# Design review: a nanobody against an arabinofuranosidase C-terminal domain protein

The target is an alpha-L-arabinofuranosidase C-terminal domain-containing protein from Alteriqipengyuania lutimaris, and the sequence used may be a single domain of it.

Target sequence: MPLVDVSVARGEDGKLIVSLINLSPDTSARVTTNLEGTASGRIITGPELDTHNTFDNPERITPAPYTARSRGGELVFDLPAKSLVVVTID

The site consists mostly of beta strands, with nonpolar side chains lying among a few charged ones, and takes in some loop residues.

Starting nanobody: QVQLVESGGGLVQPGGSLRLSCVASGFTSSDDAVNWFRQAPGKEREFVAGVDLRFNIGYYADSVKGRFTVSRDDAKNTVYLQMNSLKPEDTGVYYCKRDLRRSGEVLWGQGTQVTVSS

Predicted complex (target, then binder):
Amino acid sequence: MPLVDVSVARGEDGKLIVSLINLSPDTSARVTTNLEGTASGRIITGPELDTHNTFDNPERITPAPYTARSRGGELVFDLPAKSLVVVTID
Amino acid sequence: QVQLVESGGGLVQPGGSLRLSCVASGFTSSDDAVNWFRQAPGKEREFVAGVDLRFNIGYYADSVKGRFTVSRDDAKNTVYLQMNSLKPEDTGVYYCKRDLRRSGEVLWGQGTQVTVSS
């Protein structure tokens, strides 16, 4: 099973939406892209949600803010183990 | 029907270079995503690098950043992985994976062996 997967789409406003998932159970990953600009969005860590997941209380599934800014023409994403990052590029 | 074939692997000394090819036969689209993975003996398959062909966005694992480059030749239906400054820890079987946007199919090649040894 691949540990990291990356997906790109164009949103309704024409901005790119980038999804990065790290399926590793215990190892973080750093992914460097040729994207420019500011990434802003959310990060969700799946293992904690899956272990004690109750869908009758949505406040327990609390995505956190995630941001990154390009430097030198590169946008770098840090992905904790078992995480999903979804960002829009400005 | 679409098939992927990797080639270009071999034995190389540390510091050397290889260029891997992932050739698709059959119908594909410039909208596909193409990713390279590798697997060393006794280890799980790990992500190396990839490209989203529709948006021309390349992405790289930290372990290969600055040493590996993904490129493409759409006329030959081929994606390349240029590997420079090779290290023994780069040894493994390299696989290409192609996500076909039009059909939703995911294709894997059979793999090509890369061995970096002094």
């Amino acid at each position: 099973m691949p540990l990291v997967d990356v997906s790109v789409a164009r949103g309704e406003d024409g901005k790119l939406i980038v999804s990065l998932i790290n399926l590793s159970p215990d190892t973080s990953a750093r992914v460097t892209t040729n994207l420019e600009g500011t990434a802003s969005g959310r990060i969700i860590t799946g293992p904690e949600l899956d272990t004690h997941n109750t869908f009758d209380n949505p406040e327990r599934i609390t995505p956190a803010p995630y941001t990154a800014r390009s430097r030198g023409g590169e946008l770098v994403f840090d992905l904790p183990a078992k995480s999903l990052v979804v960002v829009t590029i400005d | 029907q679409v098939q992927l074939v990797e080639s270009g692997g071999g034995l190389v000394q540390p510091g050397g270079s290889l260029r891997l090819s992932c050739v698709a036969s059959g119908f594909t689209s410039s909208d596909d995503a193409v990713n390279w993975f590798r697997q060393a003996p006794g280890k799980e398959r790990e992500f190396v690098a990839g490209v989203d062909l529709r948006f021309n966005i390349g992405y790289y694992a930290d372990s290969v950043k600055g040493r590996f480059t993904v490129s493409r030749d759409d006329a030959k239906n081929t994606v390349y992985l240029q590997m420079n400054s090779l290290k023994p820890e780069d040894t493994g079987v390299y696989y290409c994976k192609r996500d076909l946007r039009r059909s939703g199919e995911v294709l894997w090649g059979q793999g090509t062996q890369v061995t970096v040894s002094s």

Numbering runs sequentially along each chain and follows no antibody scheme. At the start, the binder's CDR2 and adjoining framework form backbone hydrogen bonds with target Arg30, Thr32 and Asn34. CDR2 side chains cover target Val6, Val8 and Leu16, while framework aromatics rest on target Pro2 and Val4.

All structures and all effects on binding described here are computed, not measured. Each step makes one change to the best design so far.

## CDR2 over the target's strands

Step 1 is D52E. With it in place, the target is predicted to be engaged better than by the starting design. Binder Asp52 and Glu52 both lie against target Val8, and framework Phe37 gains contact with target Leu3. The longer side chain may hold its charge farther from the valine, though the contacts do not establish this. D52E is carried forward.

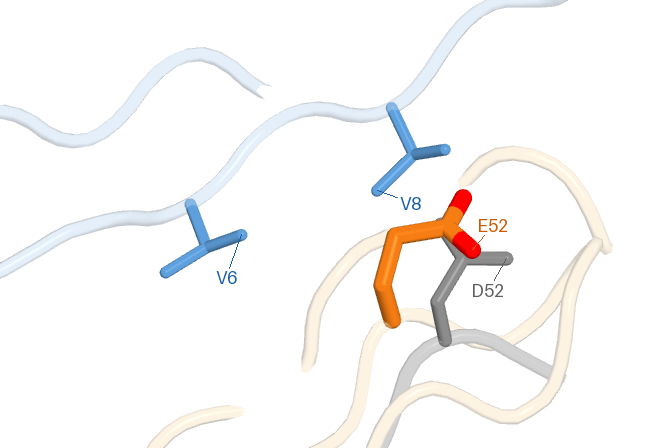
D52E beside target Val6 and Val8, with the old side chain in gray, the new one in orange and target residues in blue. Only one of the repeated predictions is pictured each time, with dashes for its possible hydrogen bonds; the text follows the consensus of the predictions, so the two can differ.

Step 2, Y59F, is computed to be a strongly affinity-reducing change. Binder Tyr59 touches target Val6, whereas Phe59 also reaches Val8, Val18, Val31 and Thr33. Among other shifts, binder Asp62 loses a salt bridge to target Arg71. That loss or the missing hydroxyl may outweigh the wider nonpolar contact. Tyr59 stays.

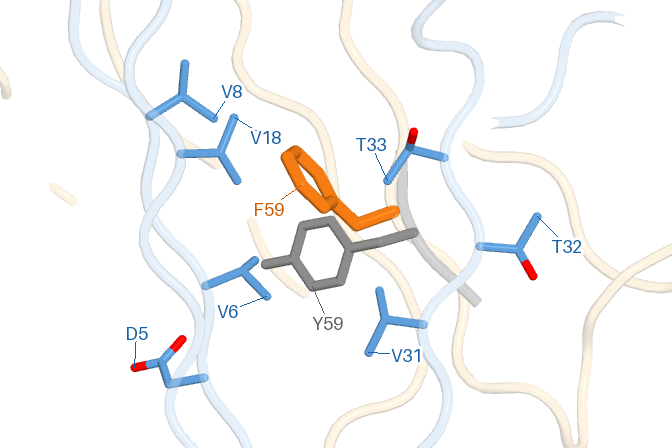
Y59F among target Val6, Val8, Val18, Val31 and Thr33.

In step 3, predicted binding after G58V is stronger. Binder Val58 keeps the backbone hydrogen bonds that glycine makes with target Asn34 and adds side-chain contact with that residue. Replacing a flexible glycine may also steady the pairing of the backbones. The best design so far becomes D52E/G58V.

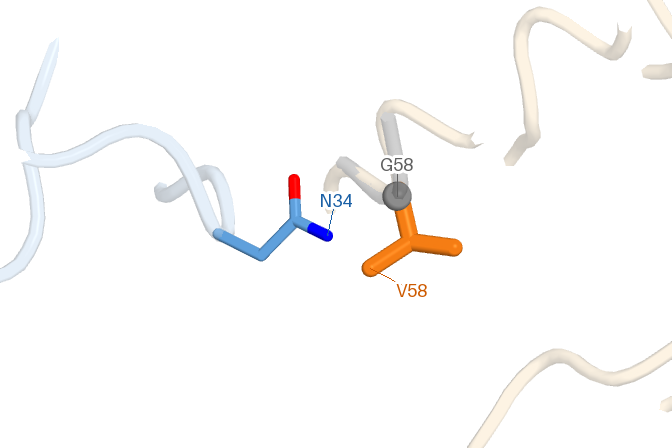
G58V next to target Asn34.

With Y59I in place in step 4, the target is modelled as less well engaged than by the best design so far. In this background binder Tyr59 touches target Val6, Val31 and Thr33, and so does Ile59. The unchanged partners leave the drop unexplained, although a branched side chain may fill the space less well than a flat ring.

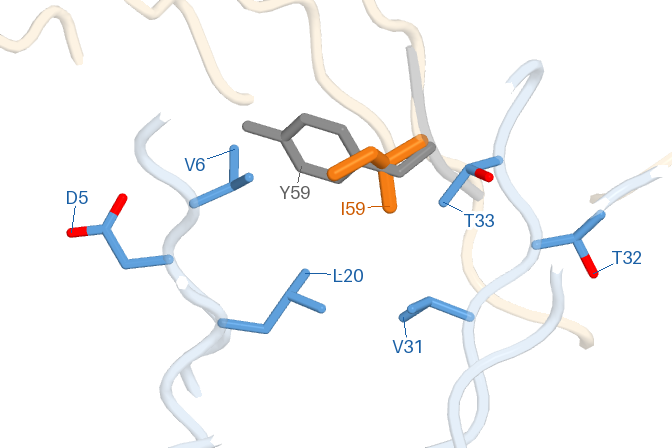
Y59I with target Val6, Leu20, Val31 and Thr33.

Step 5 repeats Y59F, now alongside binder Val58, and the change is predicted to be affinity-neutral. Phe59 keeps tyrosine's partners and adds target Val8 and Val18, to no evident benefit, so it is not adopted. The contrast with step 2 suggests that the cost of a change can depend on its neighbors.

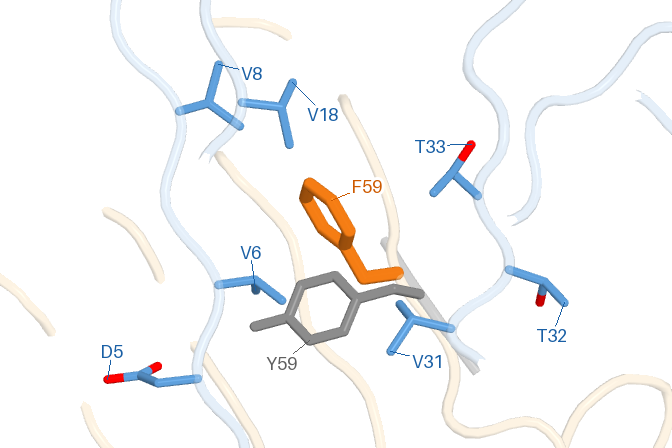
Y59F surrounded by target Val6, Val8, Val18, Val31 and Thr33.

## Around target Asp5 and Asn34

In step 6, computed binding after D99Y in CDR3 is about the same. Binder Asp99 sits near the like charge of target Asp5, while Tyr99 finds no lasting partner. Any relief from repulsion may be small, or offset as binder Tyr59 loses contact with target Val31. Asp99 stays.

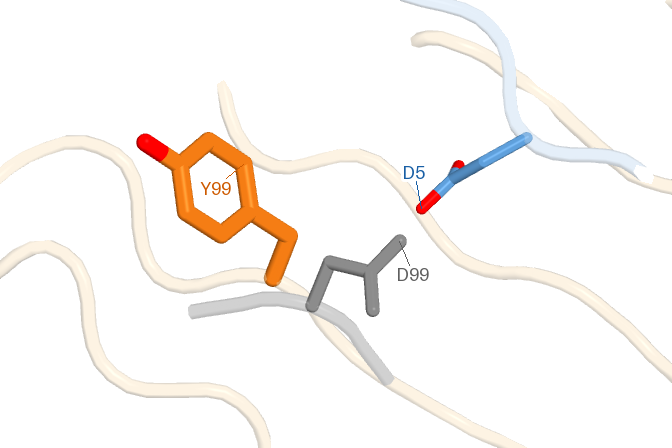
D99Y near target Asp5.

With V58E in step 7, the target is expected to be engaged about as well as by the best design so far. Binder Glu58 reproduces valine's backbone bonds and side-chain contact with target Asn34, which suggests that the position does not need a hydrophobic residue. Val58 is retained.

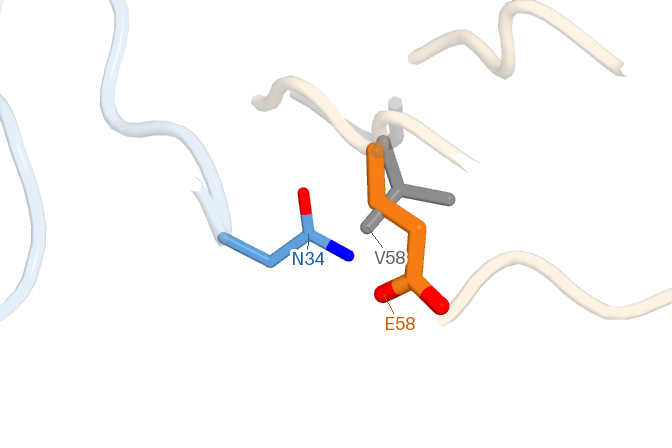
V58E beside target Asn34.

Step 8, N35D in CDR1, is modelled as an affinity-neutral change. Binder Asn35 hydrogen-bonds to target Asp5, and Asp35 replaces that bond with a pair of nearby negative charges. The chemistry looks unfavorable, so the contacts do not account for the tolerance. Asn35 stays.

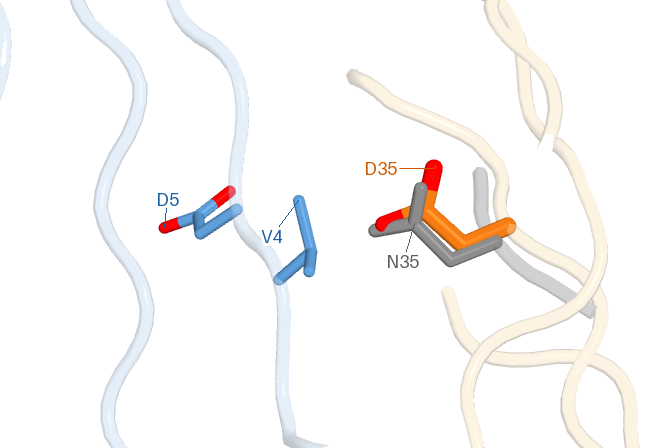
N35D with target Val4 and Asp5.

## CDR2 and the surface near target Arg10

In step 9, predicted binding after F55R is stronger. Binder Phe55 covers target Val8, Ala9, Arg10 and Leu16, whereas Arg55 keeps only Arg10 and Leu16 and brings like charges together. Elsewhere, binder Asn35 gains a hydrogen bond to the backbone of target Val6, and binder Phe37 trades target Leu3 for Pro2 and Asp5. The benefit may therefore come from a resettling of the wider interface. D52E/F55R/G58V is carried forward.

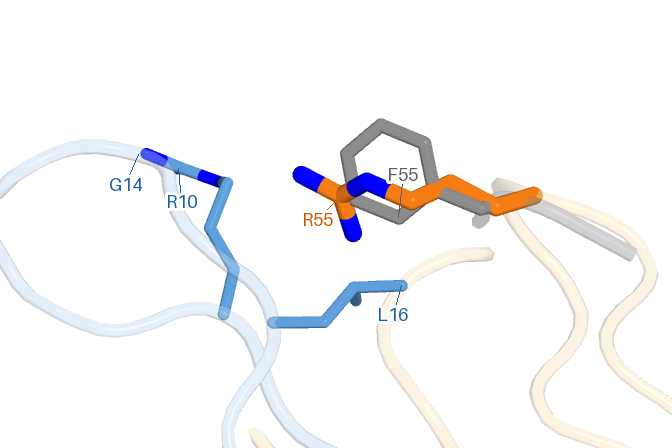
F55R near target Arg10, Gly14 and Leu16, with the old binder laid onto the new pose.

With Y59F placed in this new background in step 10, computed engagement is worse than for the best design so far. Binder Phe59 adds target Val18 and Val31 to tyrosine's Val6, Val8 and Thr33. However, binder Arg55 stops resting on target Arg10, and binder Arg101 loses its hydrogen bond to that residue's backbone. Seating the ring differently may come at the expense of this part of the site.

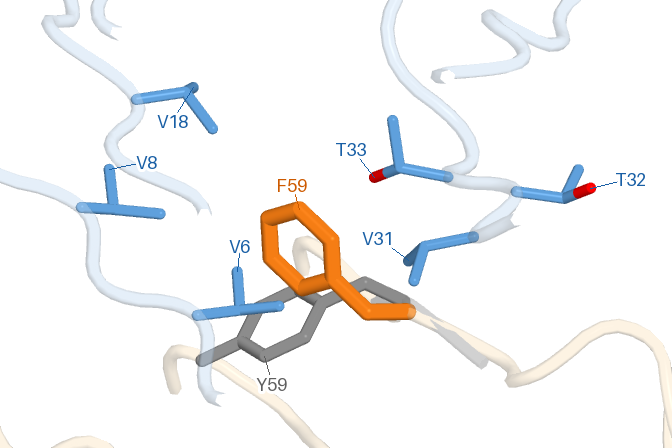
Y59F facing target Val6, Val8, Val18, Val31 and Thr33.

Step 11 returns to V58E, which is again predicted to be affinity-neutral. Both binder side chains touch target Asn34 and leave the backbone bonds intact, so the added charge appears to matter little. Val58 remains.

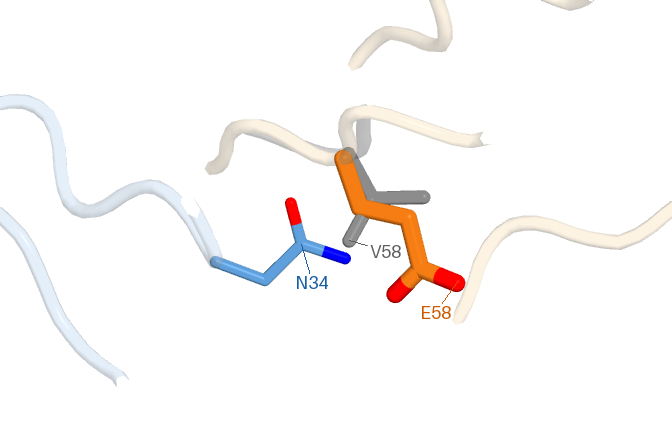
V58E alongside target Asn34.

In step 12, modelled binding after R101H in CDR3 is essentially unchanged. Binder Arg101 hydrogen-bonds to the backbone of target Arg10, while His101 only grazes that residue. This bond alone seems dispensable, but the change offers no gain and is dropped.

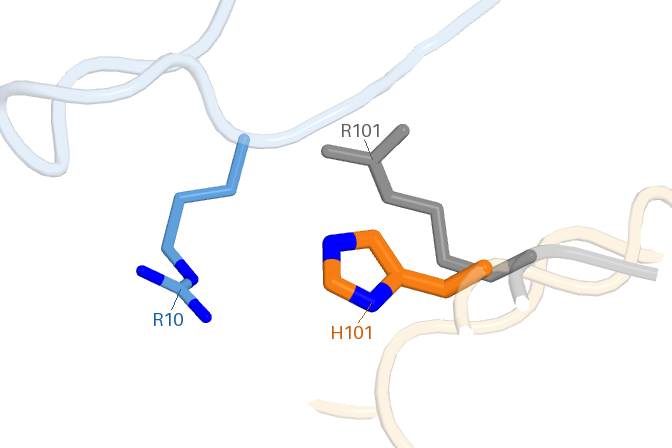
R101H near target Arg10.

## The strand carrying target Asp5 and Val6

With Y59S in step 13, the target is predicted to be engaged less well than by the best design so far. Binder Tyr59 rests on target Val6, Val8 and Thr33, which the short Ser59 scarcely reaches. A hydroxyl without the ring appears insufficient. Taken with the phenylalanine and isoleucine results, this points to a preference for tyrosine's whole shape.

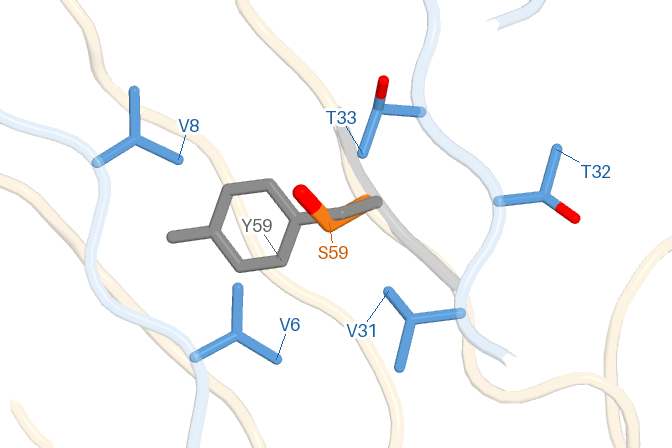
Y59S with target Val6, Val8, Val31, Thr32 and Thr33.

Step 14, K97Y in CDR3, is computed to reduce affinity sharply. Binder Lys97 forms a salt bridge with target Asp5, whereas Tyr97 makes no persistent contact with the target. Losing the positive partner for that carboxylate is the likely cause, though a bulky ring may also fit poorly here. Lys97 stays.

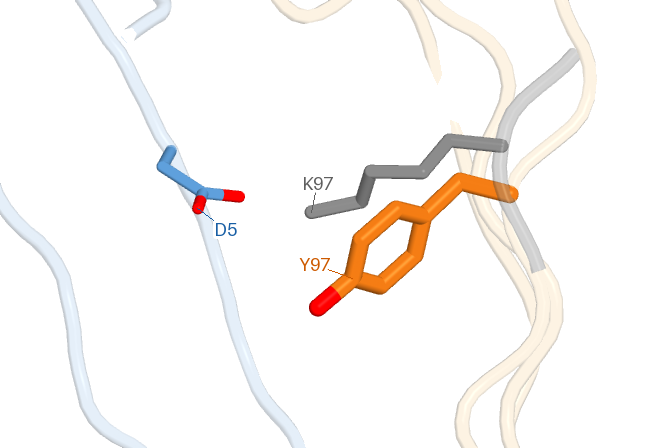
K97Y near target Asp5.

## The CDR2 backbone at target Asn34

In step 15, expected binding after V58T is about the same. Binder Thr58 keeps the backbone bonds to target Asn34 and swaps valine's packing for a side-chain hydrogen bond. Valine, glutamate and threonine fare alike, so the gain in step 3 plausibly comes from having a side chain in place of glycine. Val58 is kept.

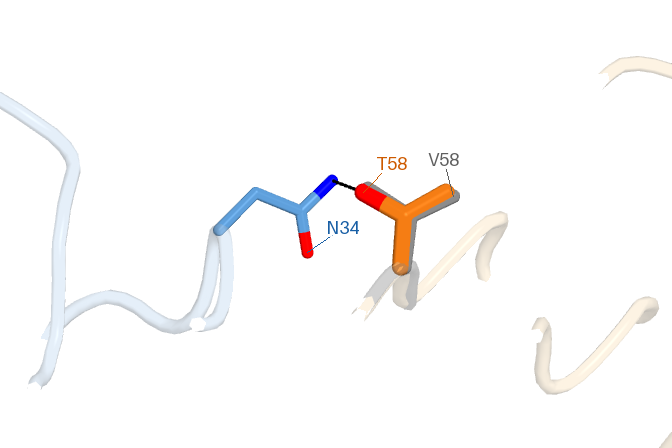
V58T next to target Asn34.

With N56E in step 16, modelled engagement roughly matches the best design so far. Binder Asn56 and Glu56 both make a backbone hydrogen bond to target Asn34, which probably explains why the side chain can be exchanged. Binder Arg55 loses its packing against target Arg10 without apparent cost. Asn56 stays.

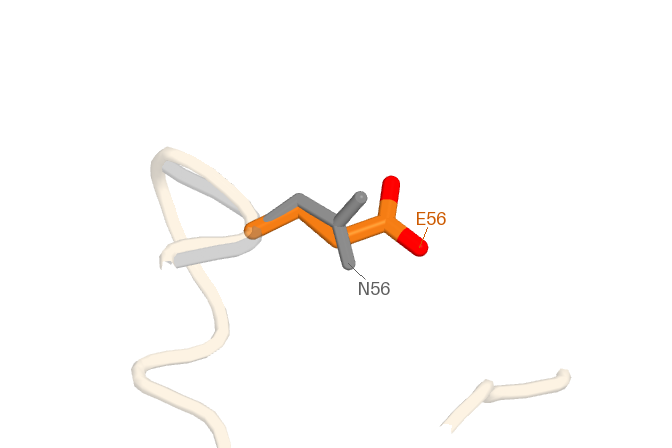
N56E, with no target residue close enough to be drawn.

## The patch at target Val8, Arg10 and Leu16

Step 17, E52F, is predicted to be an affinity-enhancing change. Binder Glu52 touches only target Val8, while Phe52 spreads over Val8, Ala9, Arg10 and Leu16, the patch that binder Phe55 covers at the start. An aromatic ring probably suits this largely nonpolar surface better than a carboxylate does. Around target Arg10, binder Arg55 withdraws, Arg54 makes contact and Arg101 brings its charge close. E52F is carried forward.

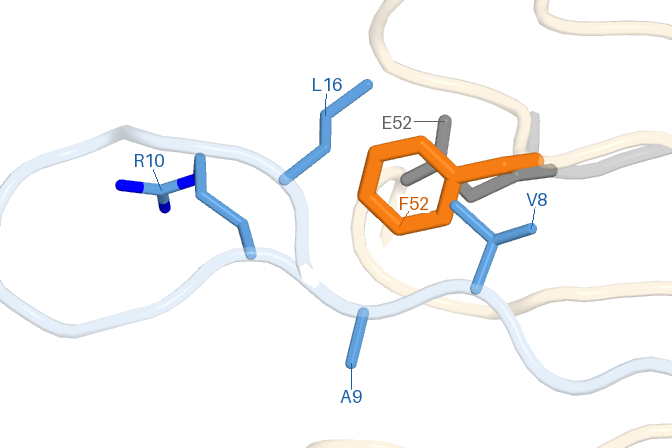
E52F over target Val8, Ala9, Arg10 and Leu16.

In step 18, computed binding after R54V in CDR2 is about the same. Binder Arg54 lies against target Arg10 despite their like charges, and Val54 hardly reaches it. Binder Arg101 also loses both its hydrogen bond and its like-charge approach to that residue. Reduced repulsion and lost contact may cancel out, and the change is not kept.

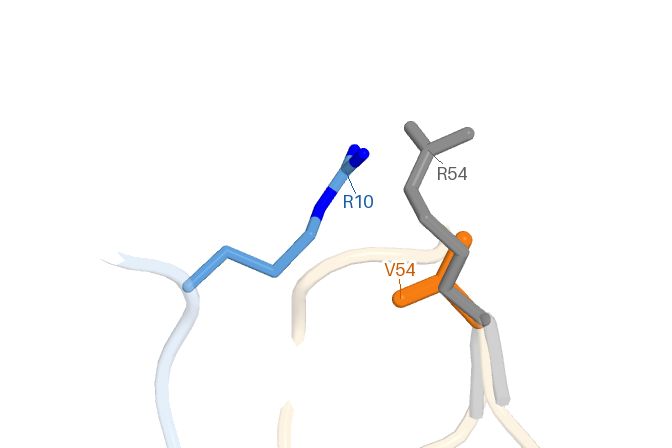
R54V beside target Arg10.

## The whole interface

The best design overall carries D52F/F55R/G58V relative to the start. It is predicted to bind far better than the starting nanobody, and its interface is modelled with confidence.

Final sequence: QVQLVESGGGLVQPGGSLRLSCVASGFTSSDDAVNWFRQAPGKEREFVAGVFLRRNIVYYADSVKGRFTVSRDDAKNTVYLQMNSLKPEDTGVYYCKRDLRRSGEVLWGQGTQVTVSS

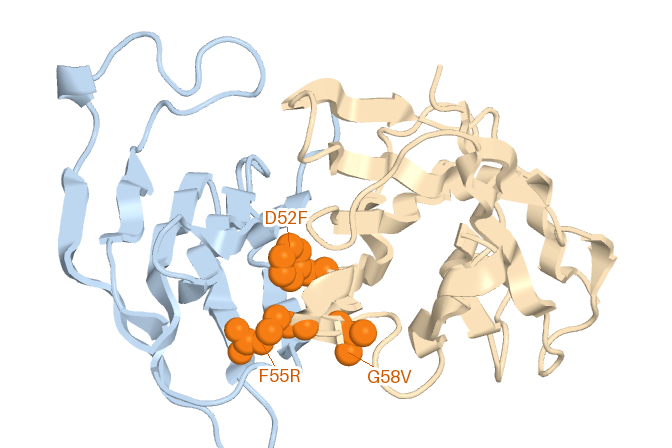
The final complex, with the target in pale blue, the binder in pale orange and side chains that differ from the start as orange spheres.

The predictions favor a binder whose backbone at positions 58, 60 and 62 pairs with target Asn34, Thr32 and Arg30. Binder position 58 does better with a side chain than with glycine, and valine, threonine and glutamate serve about equally. Framework Phe37 and Phe47 cover the target's N-terminal stretch, although their contribution is untested.

Among binder side chains, the predictions favor an aromatic ring at 52 over target Val8 and Leu16, tyrosine at 59 against target Val6 and Thr33, and a positive lysine at 97 opposite target Asp5. Arginine is preferred to phenylalanine at 55, possibly for indirect reasons, and Phe52 is tested only in its company. Binder positions 35, 54, 56, 99 and 101 each tolerate the one alternative tried, without predicted gain.

The changes to avoid are giving up the Lys97 salt bridge and replacing Tyr59. Even phenylalanine at 59, which touches more of the target, is predicted to be neutral at best and far weaker at worst.